An aspartate lies on a strand of the target, flanked by valines, so that a charged side chain and a nonpolar surface sit side by side. The target is an MntA family adenylyltransferase from Sellimonas, the antitoxin of a type VII toxin-antitoxin system, and the binder is a 121-residue nanobody. Every structure and binding effect described here is computed, not measured.

Target sequence: MCYTIDEIREKIEDTAQKYQIQQIILFGSYAKGTATEESDIDFVVHYGENCRGLKCIEFQLGLEDVLGKEVDVVNIKQVPHYLTRDILKEGLILYDVDRTRDEIDRRNHQVLQRYTEVTRAV

Starting nanobody: QVQLVESGGGSVQAGGSLRLSCAASGVTGPILRMGWFRQAPGKQREFVAAIEVGSGETYYADSVKGRFTITRDNAKNTMYLQMDSLKPEDTAVYYCNANILLPGKLAGRYWGQGTQVTVSS

Modelled complex:
């Protein structure tokens, strides 16, 4: 059985706070609604000033512990510029220290509506 | 398509040295990080060492600091782990790991098949 987006958000929150993460974006099959039980969970992460080096590895392992499966974590600073726009337009924000829940929900709703409209377009 | 192949494992007496290699092939995008994990029988897999490809920064588990050195050969997409002053508790299967950014998929996390390291007292 695949996690829902809300289940993922709830399970990762304490770990994100522990490592003082700036933002976590859900990407890939879970964000698009095409995940299977075999799918990895893909995250793009804005690490904070206090999560560097070995702590970033510990953060990734911590996410795997709370989710009970392997995850892919990409540091947004390592993404080539030509992919950054797609991540920000297609990803779902699960955690963000600078945004309210309402701001996050409004933005995520727009992304989710796009997936529904593309599916029905032809 | 992406394959990671470890080599260099074997048996050695305590105090000895081994050098592990991990060669990456079938890579069509940037490699972001390469590293080593290990797993002894009956224990959970643990982090050993990693190198960030862009910056060259290296990271080590406390249990291996000062004894192990990770390096990378850019020309060959090959990573090495020099293991000195080996102890019996270093006995494990060592796995190469890489995070690779791929077009059409944001990232992939890849593992080798493992190479056995045995340190006898």
């Amino acid at each position: 059985m695949c996690y829902t987006i809300d289940e993922i958000r709830e399970k990762i929150e304490d770990t994100a706070q522990k490592y003082q993460i700036q933002q976590i974006i859900l990407f890939g099959s879970y964000a698009k609604g095409t995940a299977t039980e075999e799918s990895d969970i893909d995250f793009v992460v804005h690490y904070g000033e206090n999560c560097r080096g070995l702590k970033c590895i510990e953060f990734q392992l911590g996410l795997e512990d709370v989710l009970g499966k392997e995850v892919d974590v990409v540091n947004i600073k390592q993404v080539p510029h030509y992919l950054t726009r797609d991540i920000l337009k297609e990803g779902l924000i699960l955690y963000d220290v600078d945004r309210t829940r309402d701001e996050i929900d409004r933005r995520n709703h727009q992304v989710l509506q796009r997936y529904t409209e593309v599916t029905r377009a032809v | 398509q992406v394959q990671l192949v470890e080599s260099g494992g074997g048996s050695v007496q305590a105090g000895g040295s081994l050098r592990l290699s991990c060669a990456a092939s079938g890579v069509t995008g940037p490699i972001l990080r390469m590293g080593w994990f290990r797993q002894a029988p009956g224990k959970q897999r643990e982090f050993v060492a990693a190198i960030e490809v862009g910056s060259g920064e290296t990271y080590y588990a406390d249990s291996v600091k000062g004894r192990f050195t990770i390096t990378r050969d850019n020309a060959k997409n090959t990573m090495y782990l020099q293991m000195d002053s080996l102890k019996p508790e270093d006995t494990a299967v060592y796995y190469c790991n890489a995070n690779i950014l791929l077009p059409g998929k944001l990232a992939g996390r890849y593992w080798g098949q493992g190479t056995q390291v045995t340190v006898s007292s």

Numbering runs sequentially along each chain, without an antibody scheme. The aspartate is target D72, and binder R109 in CDR3 initially meets it through a backbone hydrogen bond. Each variant is built on and compared with the working design, the best one so far.

The first variant is R33N. Binder R33, in CDR1, only grazes target I57 and Q60. The mutation is predicted to render the binder less sticky toward the target. No reliable pose emerges, so the contacts offer no explanation, and the starting sequence remains the working design.

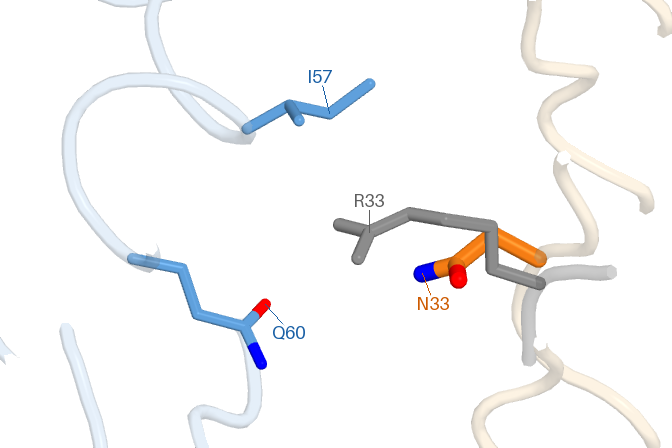
R33N beside target I57 and Q60, with the old side chain in gray, the new one in orange and target residues in blue. Dashes in these pictures mark polar contacts in a single prediction; the text follows the consensus of the predictions, so the two can differ.

E52T and A107L come together. Binder E52, in CDR2, hydrogen-bonds to target Q78, while A107, in CDR3, brushes target D42, D72 and V74. With this pair, the modelled association deteriorates sharply. The variant has no trustworthy pose. Losing the bond to Q78 or crowding the strand could be responsible, but the two cannot be separated.

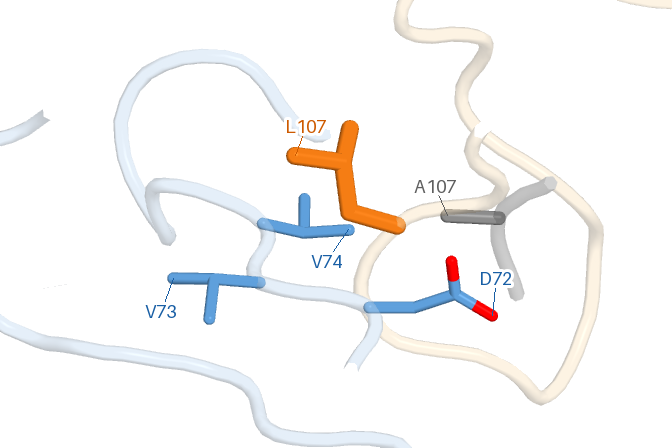
A107L near target D72, V73 and V74, with the variant laid onto the earlier design's pose.

N99Q lengthens a CDR3 amide that makes only glancing contact with target Q60 and V73. Per the calculation, it appears to boost binding. Q99 hydrogen-bonds to the backbone of V73, although binder L106 loses its packing on target I87. The extra methylene probably brings the amide within reach of the strand. N99Q joins the working design.

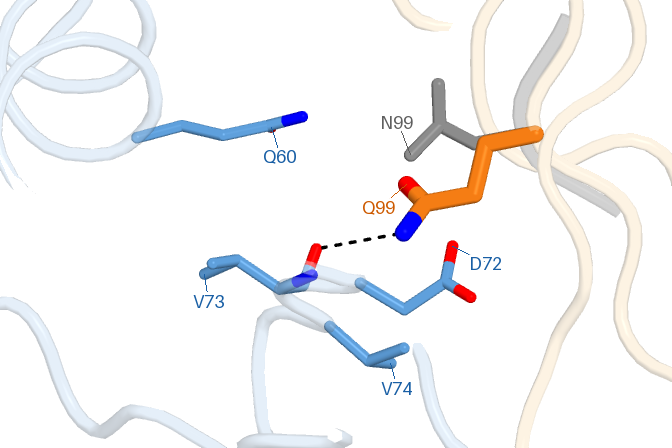
N99Q with target Q60, D72, V73 and V74.

G108P replaces a CDR3 glycine that just touches target D72. Introducing it leaves the predicted affinity about unchanged. Proline touches D72 just as lightly, and binder A107 now packs against target V74. The loop seems to tolerate the stiffer backbone without profiting from it, and G108 stays.

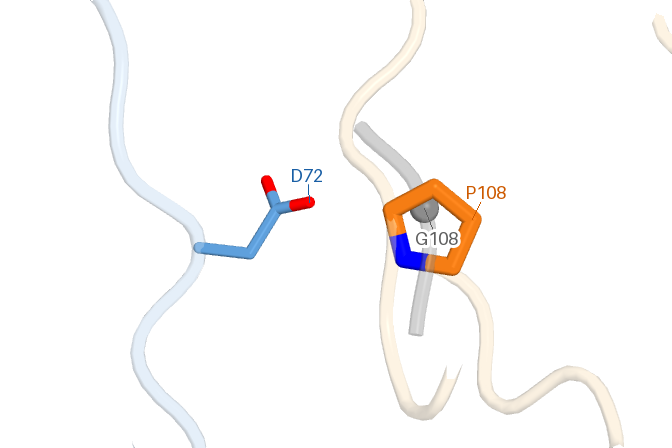
G108P next to target D72.

The next variant combines R33I and L106F. In the working design, binder R33 hydrogen-bonds to target Q60, and L106, in CDR3, rests on target F27, V44 and V74. The computed verdict is a severely impaired binder. I33 merely skims target Q78, while F106 keeps the leucine's partners and adds V79 and I87. The wider packing evidently does not rescue the pair, though either the ring's bulk or the loss of a polar group at 33 could be the cause.

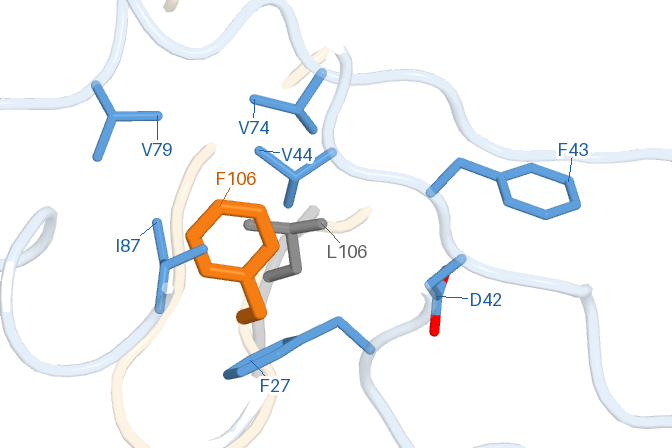
L106F among target F27, D42, F43, V44, V74, V79 and I87.

S55T and A107S alter a CDR2 serine with no lasting target contact and the alanine that brushes target D42, D72 and V74. The predicted affinity is essentially unaltered. T55 also finds no steady partner. S107 hydrogen-bonds to D72, but binder R109 loses its backbone bond to that residue, so the exchange may simply cancel out. Neither mutation is kept.

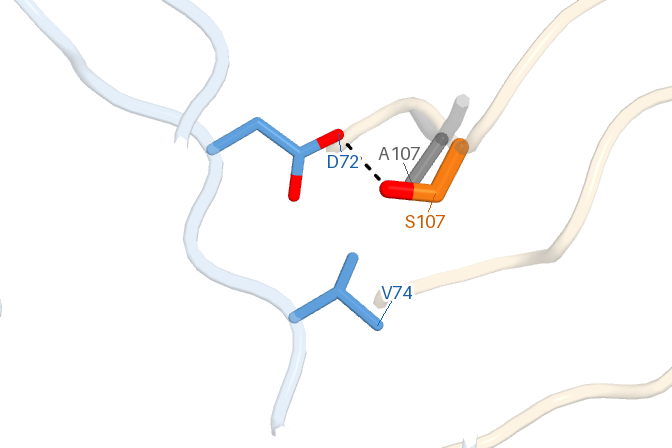
A107S with target D72 and V74.

Y59V shrinks a CDR2 tyrosine that lies against target G53 and L54. In the model, it renders the binder stickier toward the target. Valine covers the same residues, and binder K105 in CDR3 gains a salt bridge with target D40. A compact side chain may sit more comfortably at the start of this target helix and let the rest of the binder settle. The working design now carries N99Q and Y59V.

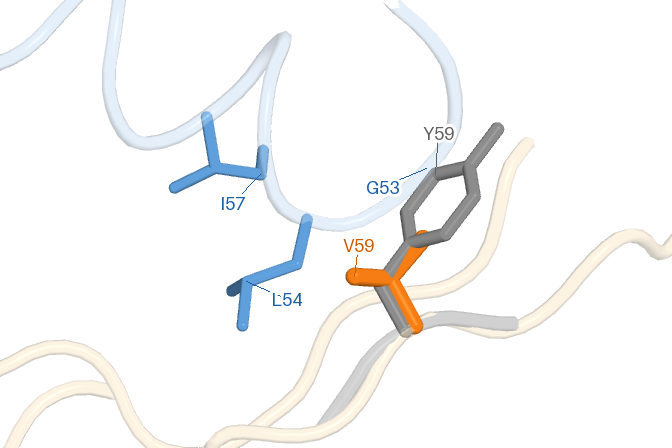
Y59V facing target G53, L54 and I57.

R109T removes an arginine that forms a salt bridge with target E64, hydrogen-bonds to the backbone of V71 and packs against D72. With this mutation, the predicted association seems to hold. T109 bonds to D72 through both its backbone and its side chain, which plausibly makes up for the arginine's longer-reaching contacts. The working design keeps R109.

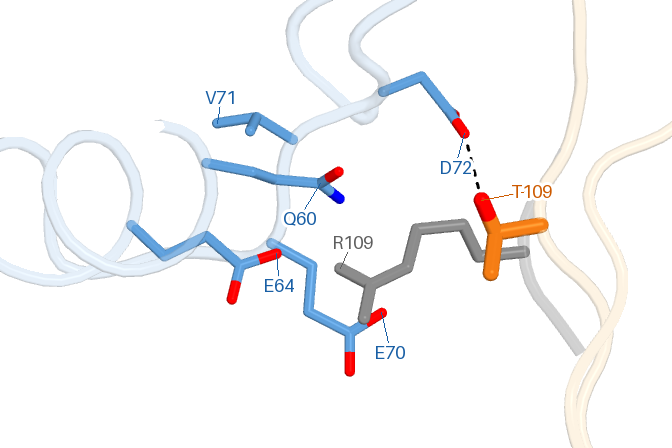
R109T with target Q60, E64, E70, V71 and D72.

R33N and R109T are then made together. Binder R33 at this stage packs on target I57 and hydrogen-bonds to Q60, and R109 engages target E64, V71 and D72. Per the calculation, the pair appears to boost binding. N33 hydrogen-bonds to target Q78, and T109 again bonds to D72. Binder E52 adds packing on Q78 and Q99 adds a bond to D72, while binder L32 comes off target V74.

The shorter side chains may allow a closer polar fit around Q78 and D72. Since R33N fared worse in the starting sequence, its effect seems to depend on the other mutations present. Both join the working design.

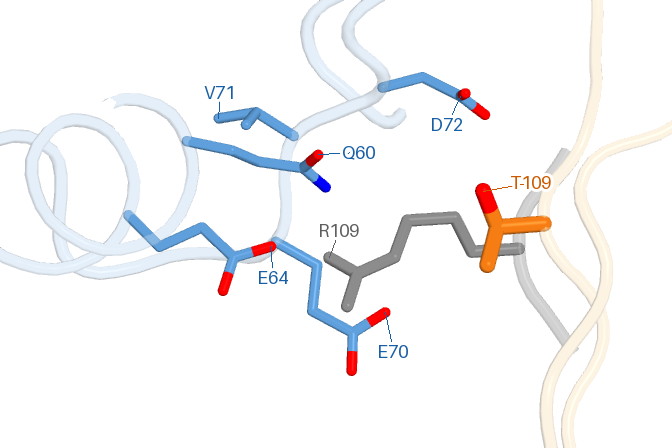
R109T, from the variant that also carries R33N, with target Q60, E64, E70, V71 and D72.

V59Y restores the tyrosine where the binder's valine packs on target G53 and L54. Introducing it greatly decreases the predicted affinity. Y59 holds only G53, and binder Q99 loses its bond to target D72. Binder L32 and F37 gain packing on target Q78 and L61, respectively, which suggests that the ring shifts the binder into a less favorable seat. V59 stays.

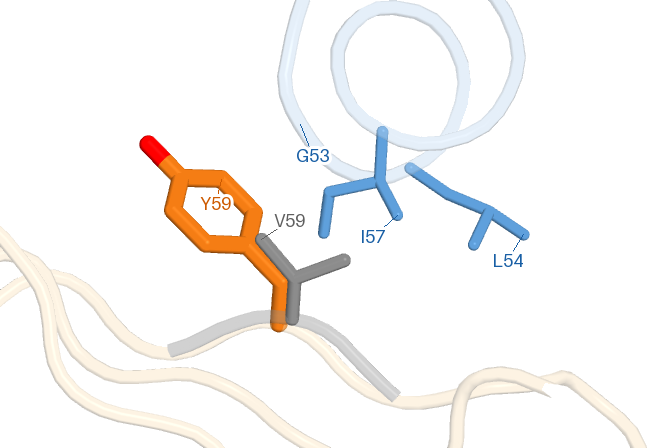
V59Y facing target G53, L54 and I57.

A107I enlarges the binder alanine that lightly contacts target D42, D72 and V74. The computed verdict is an impaired binder. Isoleucine packs against D72 and V74, but binder Q99 loses its bond to D72 and T109 loses its backbone bond there. The bulk probably wedges CDR3 away from the aspartate, so the mutation is dropped.

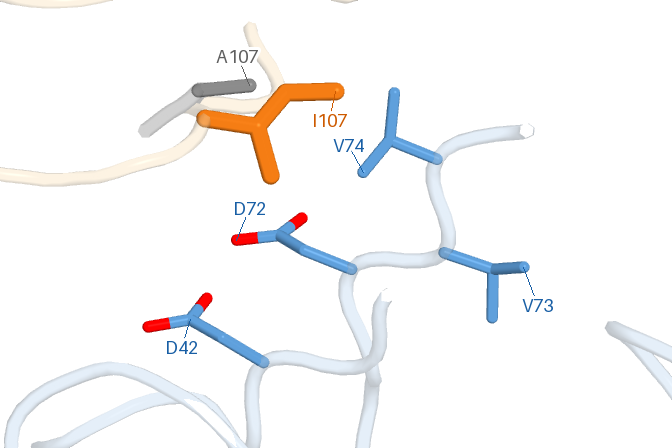
A107I with target D42, D72, V73 and V74.

K105Y and A107P change a binder lysine, now salt-bridged to target D42, and the same lightly engaged alanine. The predicted affinity is heavily compromised. Y105 scarcely reaches target L83. P107 packs on target V74, but binder L106 loses that contact and T109 loses its backbone bond to D72. Removing a positive charge from an acidic patch and constraining the loop are both plausible causes, and this variant cannot distinguish them.

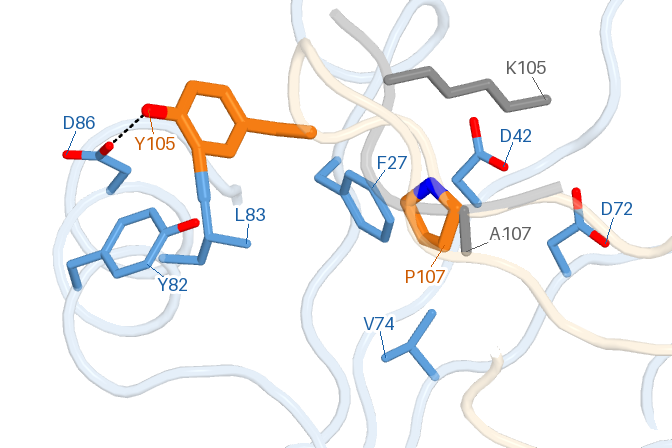
K105Y and A107P with target F27, D42, D72, V74, Y82, L83 and D86.

L101V and G108Y both fall in CDR3, where L101 packs on target P80 and L83 and G108 grazes target D72. In the model, they render the binder no more or less sticky toward the target. V101 keeps only P80, binder L106 takes up L83, and Y108 brushes target D40 and D72. Binder E52 and Q99 lose their bonds to target Q78 and D72, respectively. The contacts do not explain why these losses cost so little, and neither mutation is adopted.

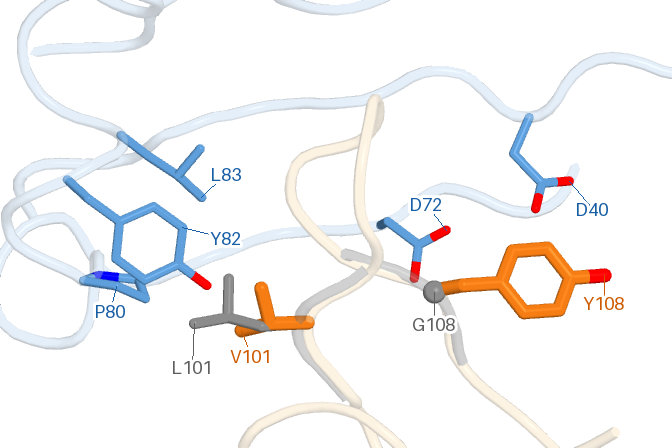
L101V and G108Y with target D40, D72, P80, Y82 and L83.

V59Y and T109R bring back two starting residues, replacing the valine on target G53 and L54 and the threonine bonded to target D72. With them, the modelled association deteriorates steeply. Y59 again holds only G53, while R109 hydrogen-bonds to target Q60 and keeps a backbone bond to D72. The tyrosine is the likelier cause, since it brings a large loss by itself.

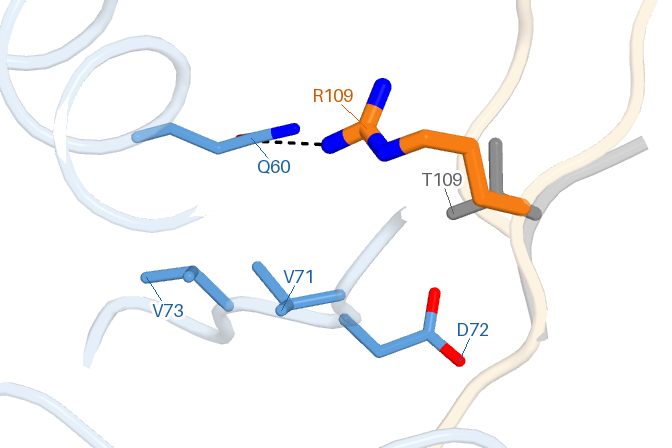
T109R, from the variant that also carries V59Y, with target Q60, V71, D72 and V73.

T109R alone replaces the threonine and its backbone and side-chain bonds to target D72. Per the calculation, it appears to be neutral. R109 regains its contacts with target E64, V71 and D72, while framework residue R45 of the binder loses its salt bridge with target E70. Either residue seems to serve at 109, which points to R33N as the main source of their joint gain. T109 stays.

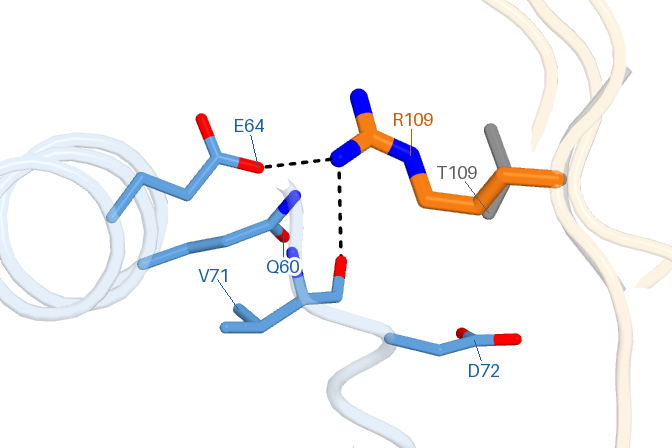
T109R with target Q60, E64, V71 and D72.

V59M puts a longer, flexible side chain in place of the binder valine on target G53 and L54. Introducing it decreases the predicted affinity. Methionine keeps G53 but trades L54 for I57. Like tyrosine, it may be too long to fit snugly here, and it is not kept.

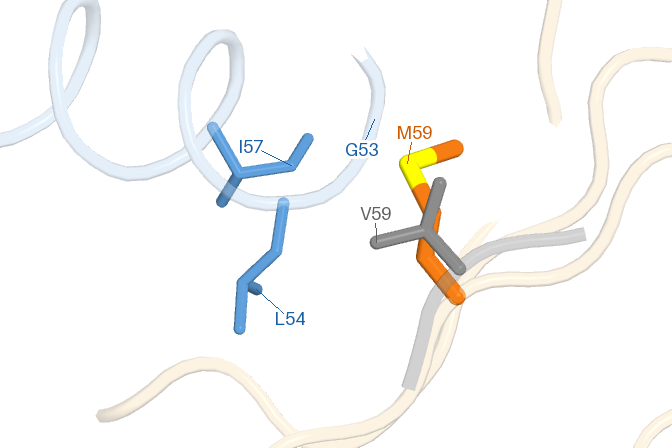
V59M facing target G53, L54 and I57.

The best design overall carries R33N, Y59V, N99Q and R109T. It has a confidently modelled interface and is predicted to bind far better than the start.

Final nanobody: QVQLVESGGGSVQAGGSLRLSCAASGVTGPILNMGWFRQAPGKQREFVAAIEVGSGETVYADSVKGRFTITRDNAKNTMYLQMDSLKPEDTAVYYCNAQILLPGKLAGTYWGQGTQVTVSS

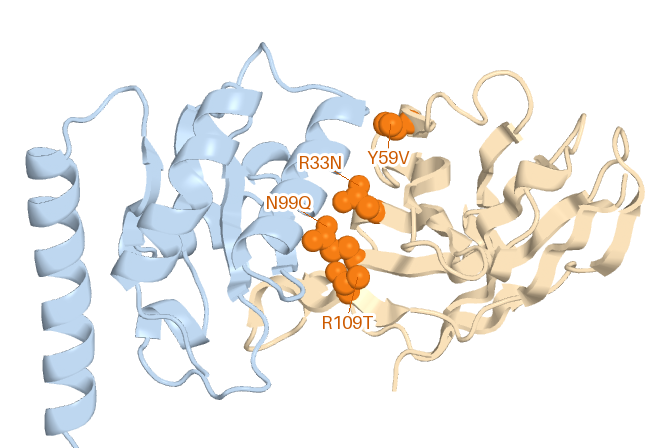
The whole final complex, with the target in pale blue, the binder in pale orange and the side chains that differ from the start as orange spheres.

Against this target, the predictions favor polar contacts along the strand at D72 and V73. Binder position 99 does better with glutamine than asparagine, and 109 accepts threonine or arginine. Target Q78 forms another polar anchor, met by binder N33, E52 and the backbone of L32, although N33 is favored only in designs that also have V59 and Q99. Position 59 does best with compact, nonpolar valine against target G53 and L54.

Around these, the favored model keeps binder F47 on target L54 and I57, L101 on P80 and L83, and L106 on F27, V74 and I87. Binder R45 and K105 supply positive charges for target E70 and D42. None of these positions is tested alone, so their individual weight is uncertain.

The predictions argue against long or aromatic side chains at 59 and against bulk at 107, where alanine or serine fits. Extra packing is a poor trade when it displaces the hydrogen bonds around target D72.